Fitting a minibinder to a greasy patch with charged edges

The site discussed here, on a DUF3263 domain-containing protein from Rhodococcus sp. NCIMB 12038, poses a mixed chemical problem. A short helix exposes hydrophobic side chains beside acidic ones, with an arginine at one end and a glycine-containing loop at the other. A binder has to cover the greasy surface without stranding the polar groups around it.

The target sequence is MPDNTNRPPKDIPTARPTTGDTMTSEEQAMLELARIWAPYGGARPGDILVEFGMSPASYYQNVTRILRTVAIWNLPIAERHLIEECAARYSAQPISL

The starting design, a 70-residue minibinder, is PSEPEARFESYVERAARRPQFRRVVEVIRRLAREGPGRLEREARRFTGLTRMAFEVLAGALEEYRRARAA

Modelled complex:
Amino acid sequence: MPDNTNRPPKDIPTARPTTGDTMTSEEQAMLELARIWAPYGGARPGDILVEFGMSPASYYQNVTRILRTVAIWNLPIAERHLIEECAARYSAQPISL
Amino acid sequence: PSEPEARFESYVERAARRPQFRRVVEVIRRLAREGPGRLEREARRFTGLTRMAFEVLAGALEEYRRARAA
């Protein structure tokens, strides 16, 4: 059973910069939210709005950019593909109901 | 506090940290104090991203109210 039944309680680590300019703190938080919710069909629009102040479409565009331009080779390939599937639902269509 | 109550409070607190949602949060907090009310009237005040935020927070408020009424 996933442990996300109670909204993942995250103290966003703000004092933990990524070395080597691979990922900013905000990019890390965006990817983390995507990773947590990927097994459940993707991050909720409410979480995206309140955490990042952007639409789900814009959010997933940024997540896709992060996956392509930042070195995230410690992310399992299956997890990456799952996130990309979530992103595809929002990227080209305003609604993918 | 029940899960819907905690979720509503969390959403409001997190949205309040974003300047672009300040007005949305102000309205939602007022509606929470006034009880069941004029969500549709208040929604007209918002467009685009702020309208989406209003709808998310209003939905969480409705769930909050249902949890308290049950």

All structures and outcomes here are computed, and none has been confirmed by experiment. Each design is compared with its parent, the best design up to that point. Changes always refer to the binder. Both chains start with a leucine at position 49, so watch which one is meant.

The first design is Y11F/A15L/Q20E. In helix 1, Y11 rests on target G46 and V50, and A15 grazes V50. In helix 2, Q20 hydrogen bonds to the backbone of target G53. Predicted binding is weaker. F11 keeps the packing and L15 reaches target L49 and V50, but E20 loses the hydrogen bond, and binder R14, R18 and F21 each give up some packing. Glutamate cannot donate to a backbone carbonyl as glutamine can, which may be part of the cost.

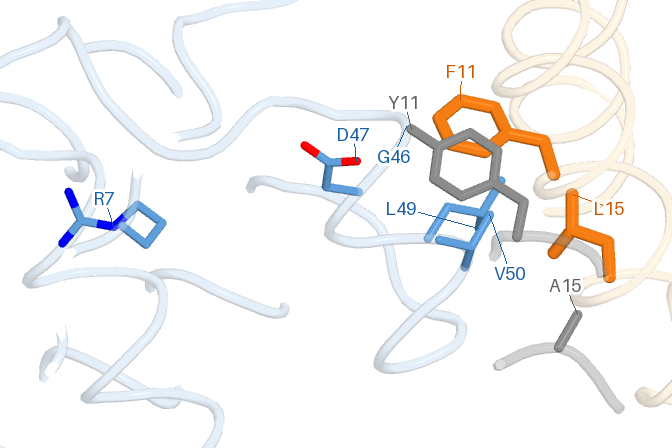
Y11F and A15L near target G46, D47, L49 and V50, with old side chains gray, new ones orange and target residues blue. Each close-up shows one of several predicted models, with close polar atoms joined by dashes; the discussion ignores those that don't recur across predictions.

Y11N/A15Q/A53M changes the same two helix 1 positions, along with A53 in helix 4, which lightly brushes target L49. Predicted affinity is much lower, and the model cannot place the binder with confidence. Putting polar amides where a ring and a methyl group faced target V50 plausibly spoils a hydrophobic contact, though M53 could also contribute.

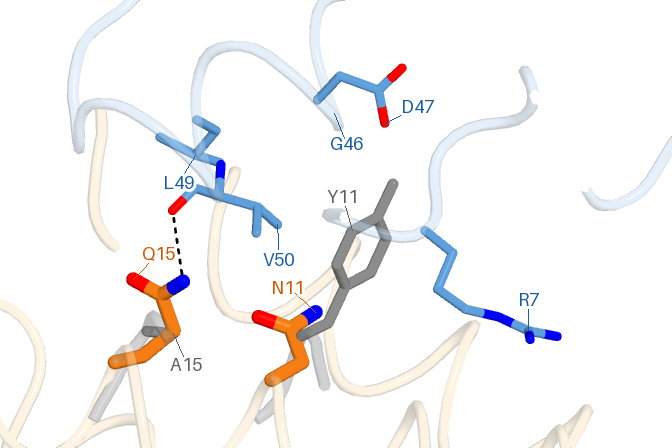
Y11N and A15Q beside target G46, D47, L49 and V50.

A15I/L49M/A53E replaces both of those marginally contacting alanines and binder L49, which lies against target L49, M54 and S55. Computed binding goes down sharply, with no reliable pose. The alanines may occupy tight spaces, and E53 would bring a charge up to the target's leucine.

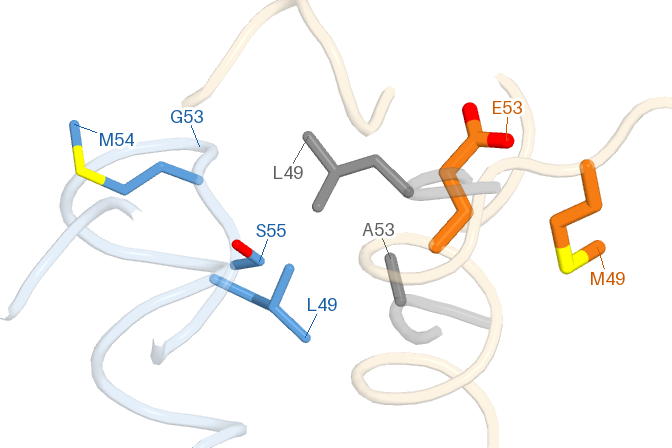
L49M and A53E overlaid on the parent's pose, near target L49, G53, M54 and S55.

A60E/Y64A alters two helix 4 residues that have no consistent contact with the target. The pair is expected to help, and this design becomes the parent. Neither new residue makes a steady contact either, so the interface offers no direct explanation. An acid at 60 might suit the positive charge of target R44, but the two changes are not tested separately.

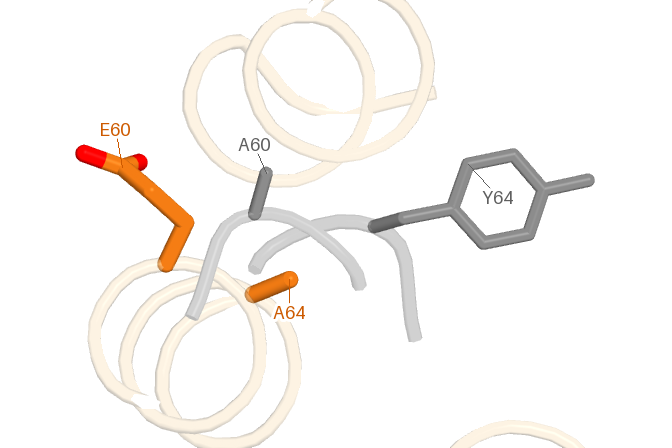
A60E and Y64A, with no target residue close enough to draw.

Next comes Y11D/R18E/L49Y. In the new parent, Y11 packs against target G46, D47 and V50 and hydrogen bonds to D47. R18, in a loop, lies over target V50, F52 and G53 and bonds to the E51 backbone, while binder L49 still touches target L49, M54 and S55. Predicted binding is greatly reduced, and no dependable pose emerges. Two new carboxylates facing target D47 and E51 would probably be repelled, and the tyrosine may crowd the target's loop.

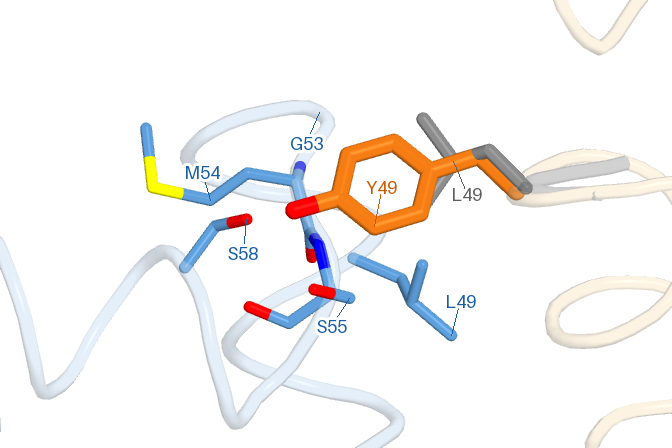
L49Y overlaid on the parent's pose, near target L49, G53, M54, S55 and S58.

R7N/A15P/R18W changes R18 again, together with R7 and A15, which only skim target R44 and V50, respectively. This combination is expected to hurt badly, and the binder's placement becomes uncertain. Proline lacks the backbone NH that a helix relies on, so it may distort helix 1. Tryptophan may also be a poor stand-in for a flexible arginine reaching toward the target backbone.

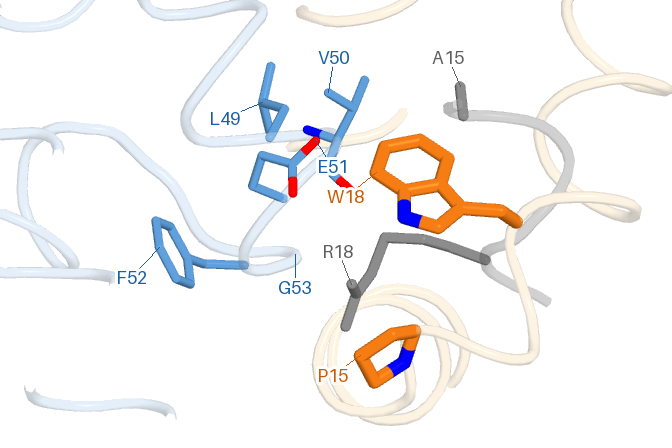
R18W and A15P overlaid on the parent's pose, beside target L49 through G53.

T50E/V56I stays within helix 4, where T50 has no regular target contact and V56 touches target L49. Predicted binding is essentially unchanged, so the parent stays. The extra carbon of I56 reaches target P45, binder A53 and L57 settle against target L49, and R7 meets target R44. Binder L49 loses target S55, and E50 remains uninvolved. More contacts do not automatically mean stronger predicted binding.

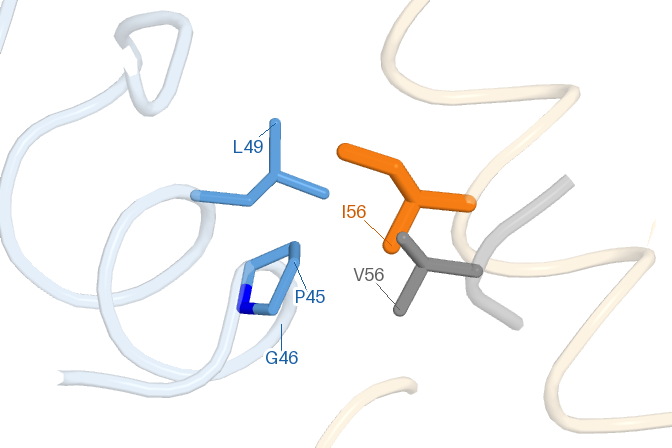
V56I with target P45, G46 and L49.

V12L/T47S/V56I pairs the same change at 56, next to target L49, with changes at V12 in helix 1 and T47 in a loop, neither of which steadily touches the target. Predicted affinity is higher, and all three changes are carried forward. I56 again spans target P45 and L49, and the surrounding contacts shift just as before. Since L12 and S47 stay off the interface, contacts do not explain the difference between the two designs. These residues may act through the binder's own fold.

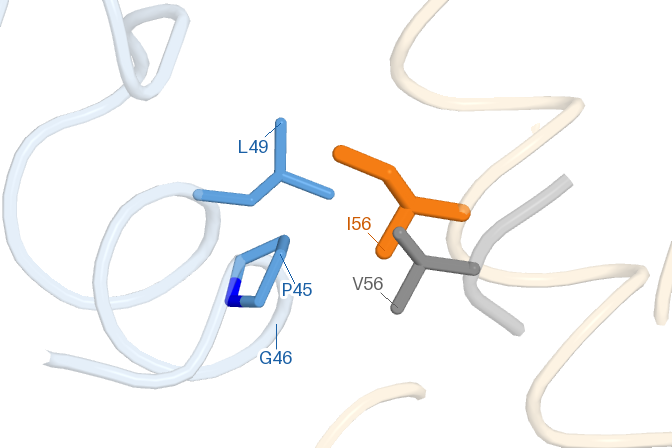
V56I, here from the V12L/T47S/V56I design, beside target P45, G46 and L49.

In F21Y/E60S/E63D, the helix 2 residue F21 starts out against target L49 and G53. E60 now forms a salt bridge with target R44, and E63 just reaches the same arginine. Computed binding goes down. Y21 gains a hydrogen bond to the backbone of target L49 but leaves G53, while S60 and D63 have no steady contacts. Binder Y11 also loses its hydrogen bonds to target D47. The shorter side chains probably cannot reach R44, and the new hydroxyl bond does not appear to compensate.

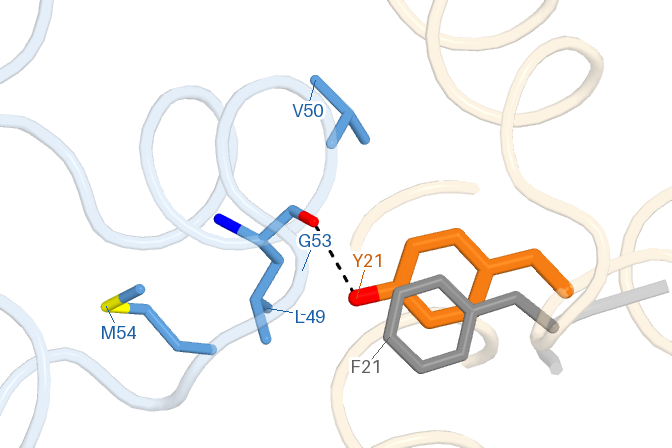
F21Y near target L49, V50, G53 and M54.

R14I/M52R/E60D touches both salt bridges. R14 in helix 1 pairs with target E51 and lies along V50, E60 pairs with target R44, and M52 in helix 4 rests on target S55. Predicted binding is far weaker, without a trustworthy pose. Isoleucine cannot form a salt bridge, aspartate has less reach than glutamate, and R52 brings a charge close to hydrophobic surface. Any of these could be responsible.

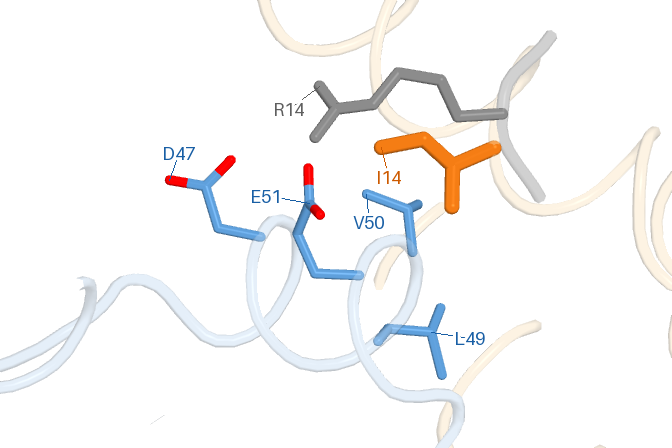
R14I overlaid on the parent's pose, with target D47, L49, V50 and E51.

R7K/R14K/L49R puts a basic residue at each of three positions. In the parent, R7 sits against the like-charged target R44, R14 contacts target V50 and E51, and binder L49 touches target M54. Predicted affinity is lower. K7 behaves much like R7, and R49 gains a hydrogen bond to the target G53 backbone. K14 keeps V50 but loses the salt bridge to E51, and binder Y11 loses its bond to the target D47 backbone. Position 14 may need arginine's length and broad charged tip, beyond simply a positive charge.

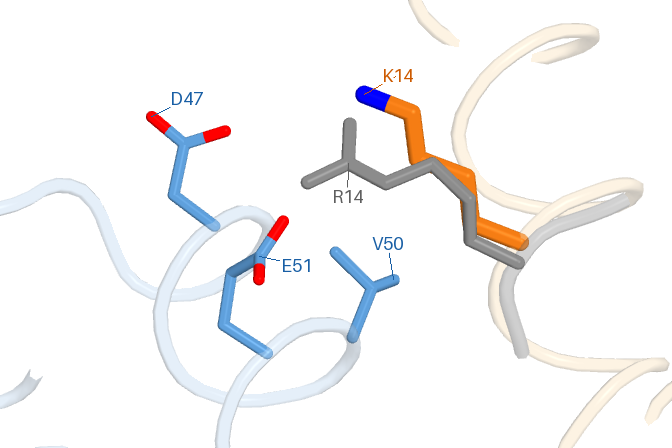
R14K beside target D47, V50 and E51.

R18H/F21I changes two residues near the end of the target helix. R18 hydrogen bonds to the backbone of target V50 and E51 and covers F52 and G53, while F21 lies on target L49 and G53. Predicted binding is about the same, and the parent is kept. H18 reproduces the arginine's contacts. I21 holds target L49 but not G53, whose backbone picks up binder Q20, and binder R7 moves off target R44. This suggests that a suitably placed hydrogen bond donor matters more at 18 than a full charge.

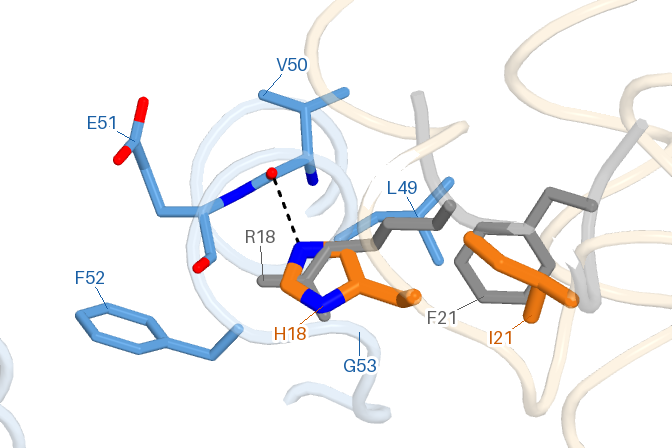
R18H and F21I with target L49, V50, E51, F52 and G53.

L49K/T50E/A58L returns to helix 4, where binder L49 touches target M54 and neither T50 nor A58 makes a lasting contact. Predicted binding is improved, making this the new parent. K49 hydrogen bonds to the target G53 backbone and packs against target L97. Binder M52 adds target L49 and M54, and Y11 gains a hydrogen bond to target R44, while E50 and L58 stay clear of the interface. Lysine offers a greasy stem and a donor tip, which seems to suit the loop. R49 made the same backbone bond in a design with lower predicted affinity, however, so the companion changes may matter in both cases.

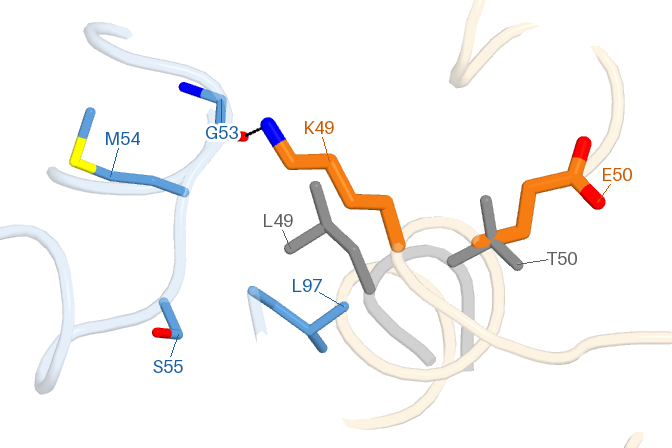
L49K and T50E near target G53, M54, S55 and L97.

R18M/G48L/I56Y replaces the arginine that bonds to the target V50 and E51 backbone, a loop glycine that grazes target L97, and the isoleucine on target P45 and L49. Computed binding falls steeply, and the model finds no convincing pose. Methionine cannot supply the hydrogen bonds that arginine and histidine share. Leucine may strain the loop, and tyrosine may be too large for a space that accepts valine or isoleucine.

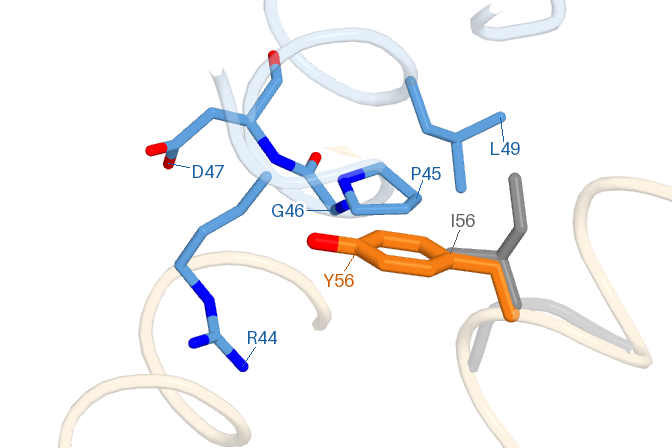
I56Y overlaid on the parent's pose, near target R44, P45, G46, D47 and L49.

Y11F/R14Q/F21W changes three long-standing contacts. Y11 hydrogen bonds to target R44 and D47 while covering G46, D47 and V50. R14 holds target V50 and E51, and F21 sits on target L49 and G53. Predicted binding is much weaker. F11 retains only G46 and Q14 only V50, although W21 keeps the phenylalanine's contacts. Binder K49 lets go of target G53 and L97, and M52 also loses L97. Removing the tyrosine hydroxyl and the salt bridge together probably loosens the whole interface.

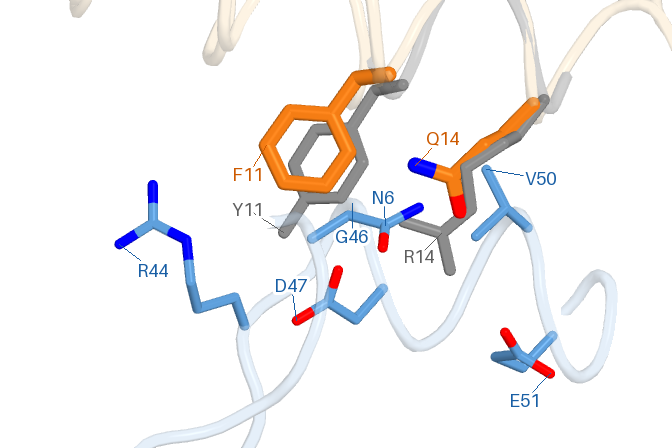
Y11F and R14Q near target R44, G46, D47, V50 and E51, with the parent overlaid on the variant's pose.

P19R/R30A changes two helix 2 residues with no steady target contact. Predicted affinity is effectively unchanged, and the parent stands. The replacements do not engage the target either, which fits both positions lying outside the interface.

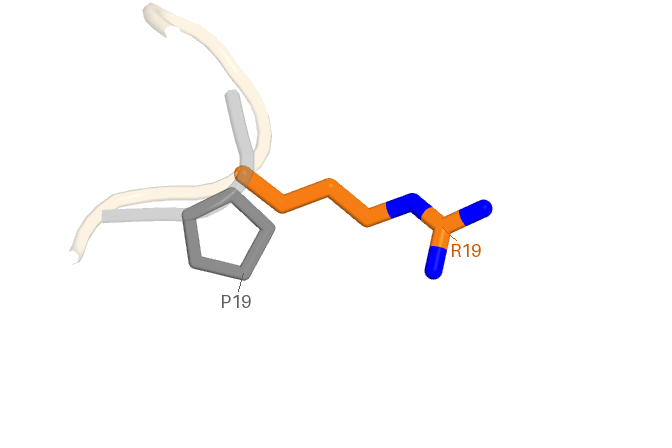
P19R, with no target residue near enough to show.

The best design overall is the one produced by L49K/T50E/A58L. Relative to the start it carries V12L/T47S/L49K/T50E/V56I/A58L/A60E/Y64A. Its predicted binding is far stronger, and its interface is modelled with confidence.

Its sequence is PSEPEARFESYLERAARRPQFRRVVEVIRRLAREGPGRLEREARRFSGKERMAFEILLGELEEARRARAA

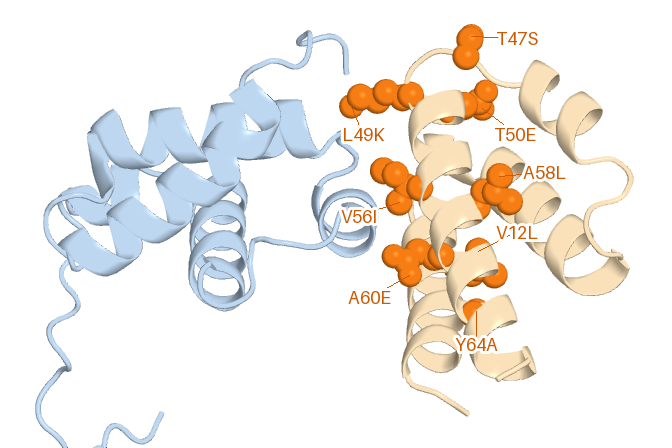
The final complex, with the target pale blue, the binder pale orange and side chains that differ from the start as orange spheres.

For this target, the predictions favor a hydrophobic center surrounded by well-placed polar groups. Binder F21, M52, A53, I56 and L57 gather around target L49, with I56 extending to P45. Position 11 is best served by tyrosine, whose ring covers target G46 and V50 while its hydroxyl can reach D47 and R44. Position 14 favors arginine opposite target E51, and glutamates at 60 and 63 pair with target R44. Hydrogen bond donors suit the exposed backbone from target V50 to G53: arginine or histidine at binder 18, and lysine at 49.

The predictions argue against acids facing target D47 and E51, shorter side chains at the salt bridges, a bulky ring at 56, and replacing the alanines at 15 and 53. Every design here combines changes, so these preferences are inferences from patterns. Several retained changes never steadily touch the target, which suggests that the residues supporting the interface also deserve attention.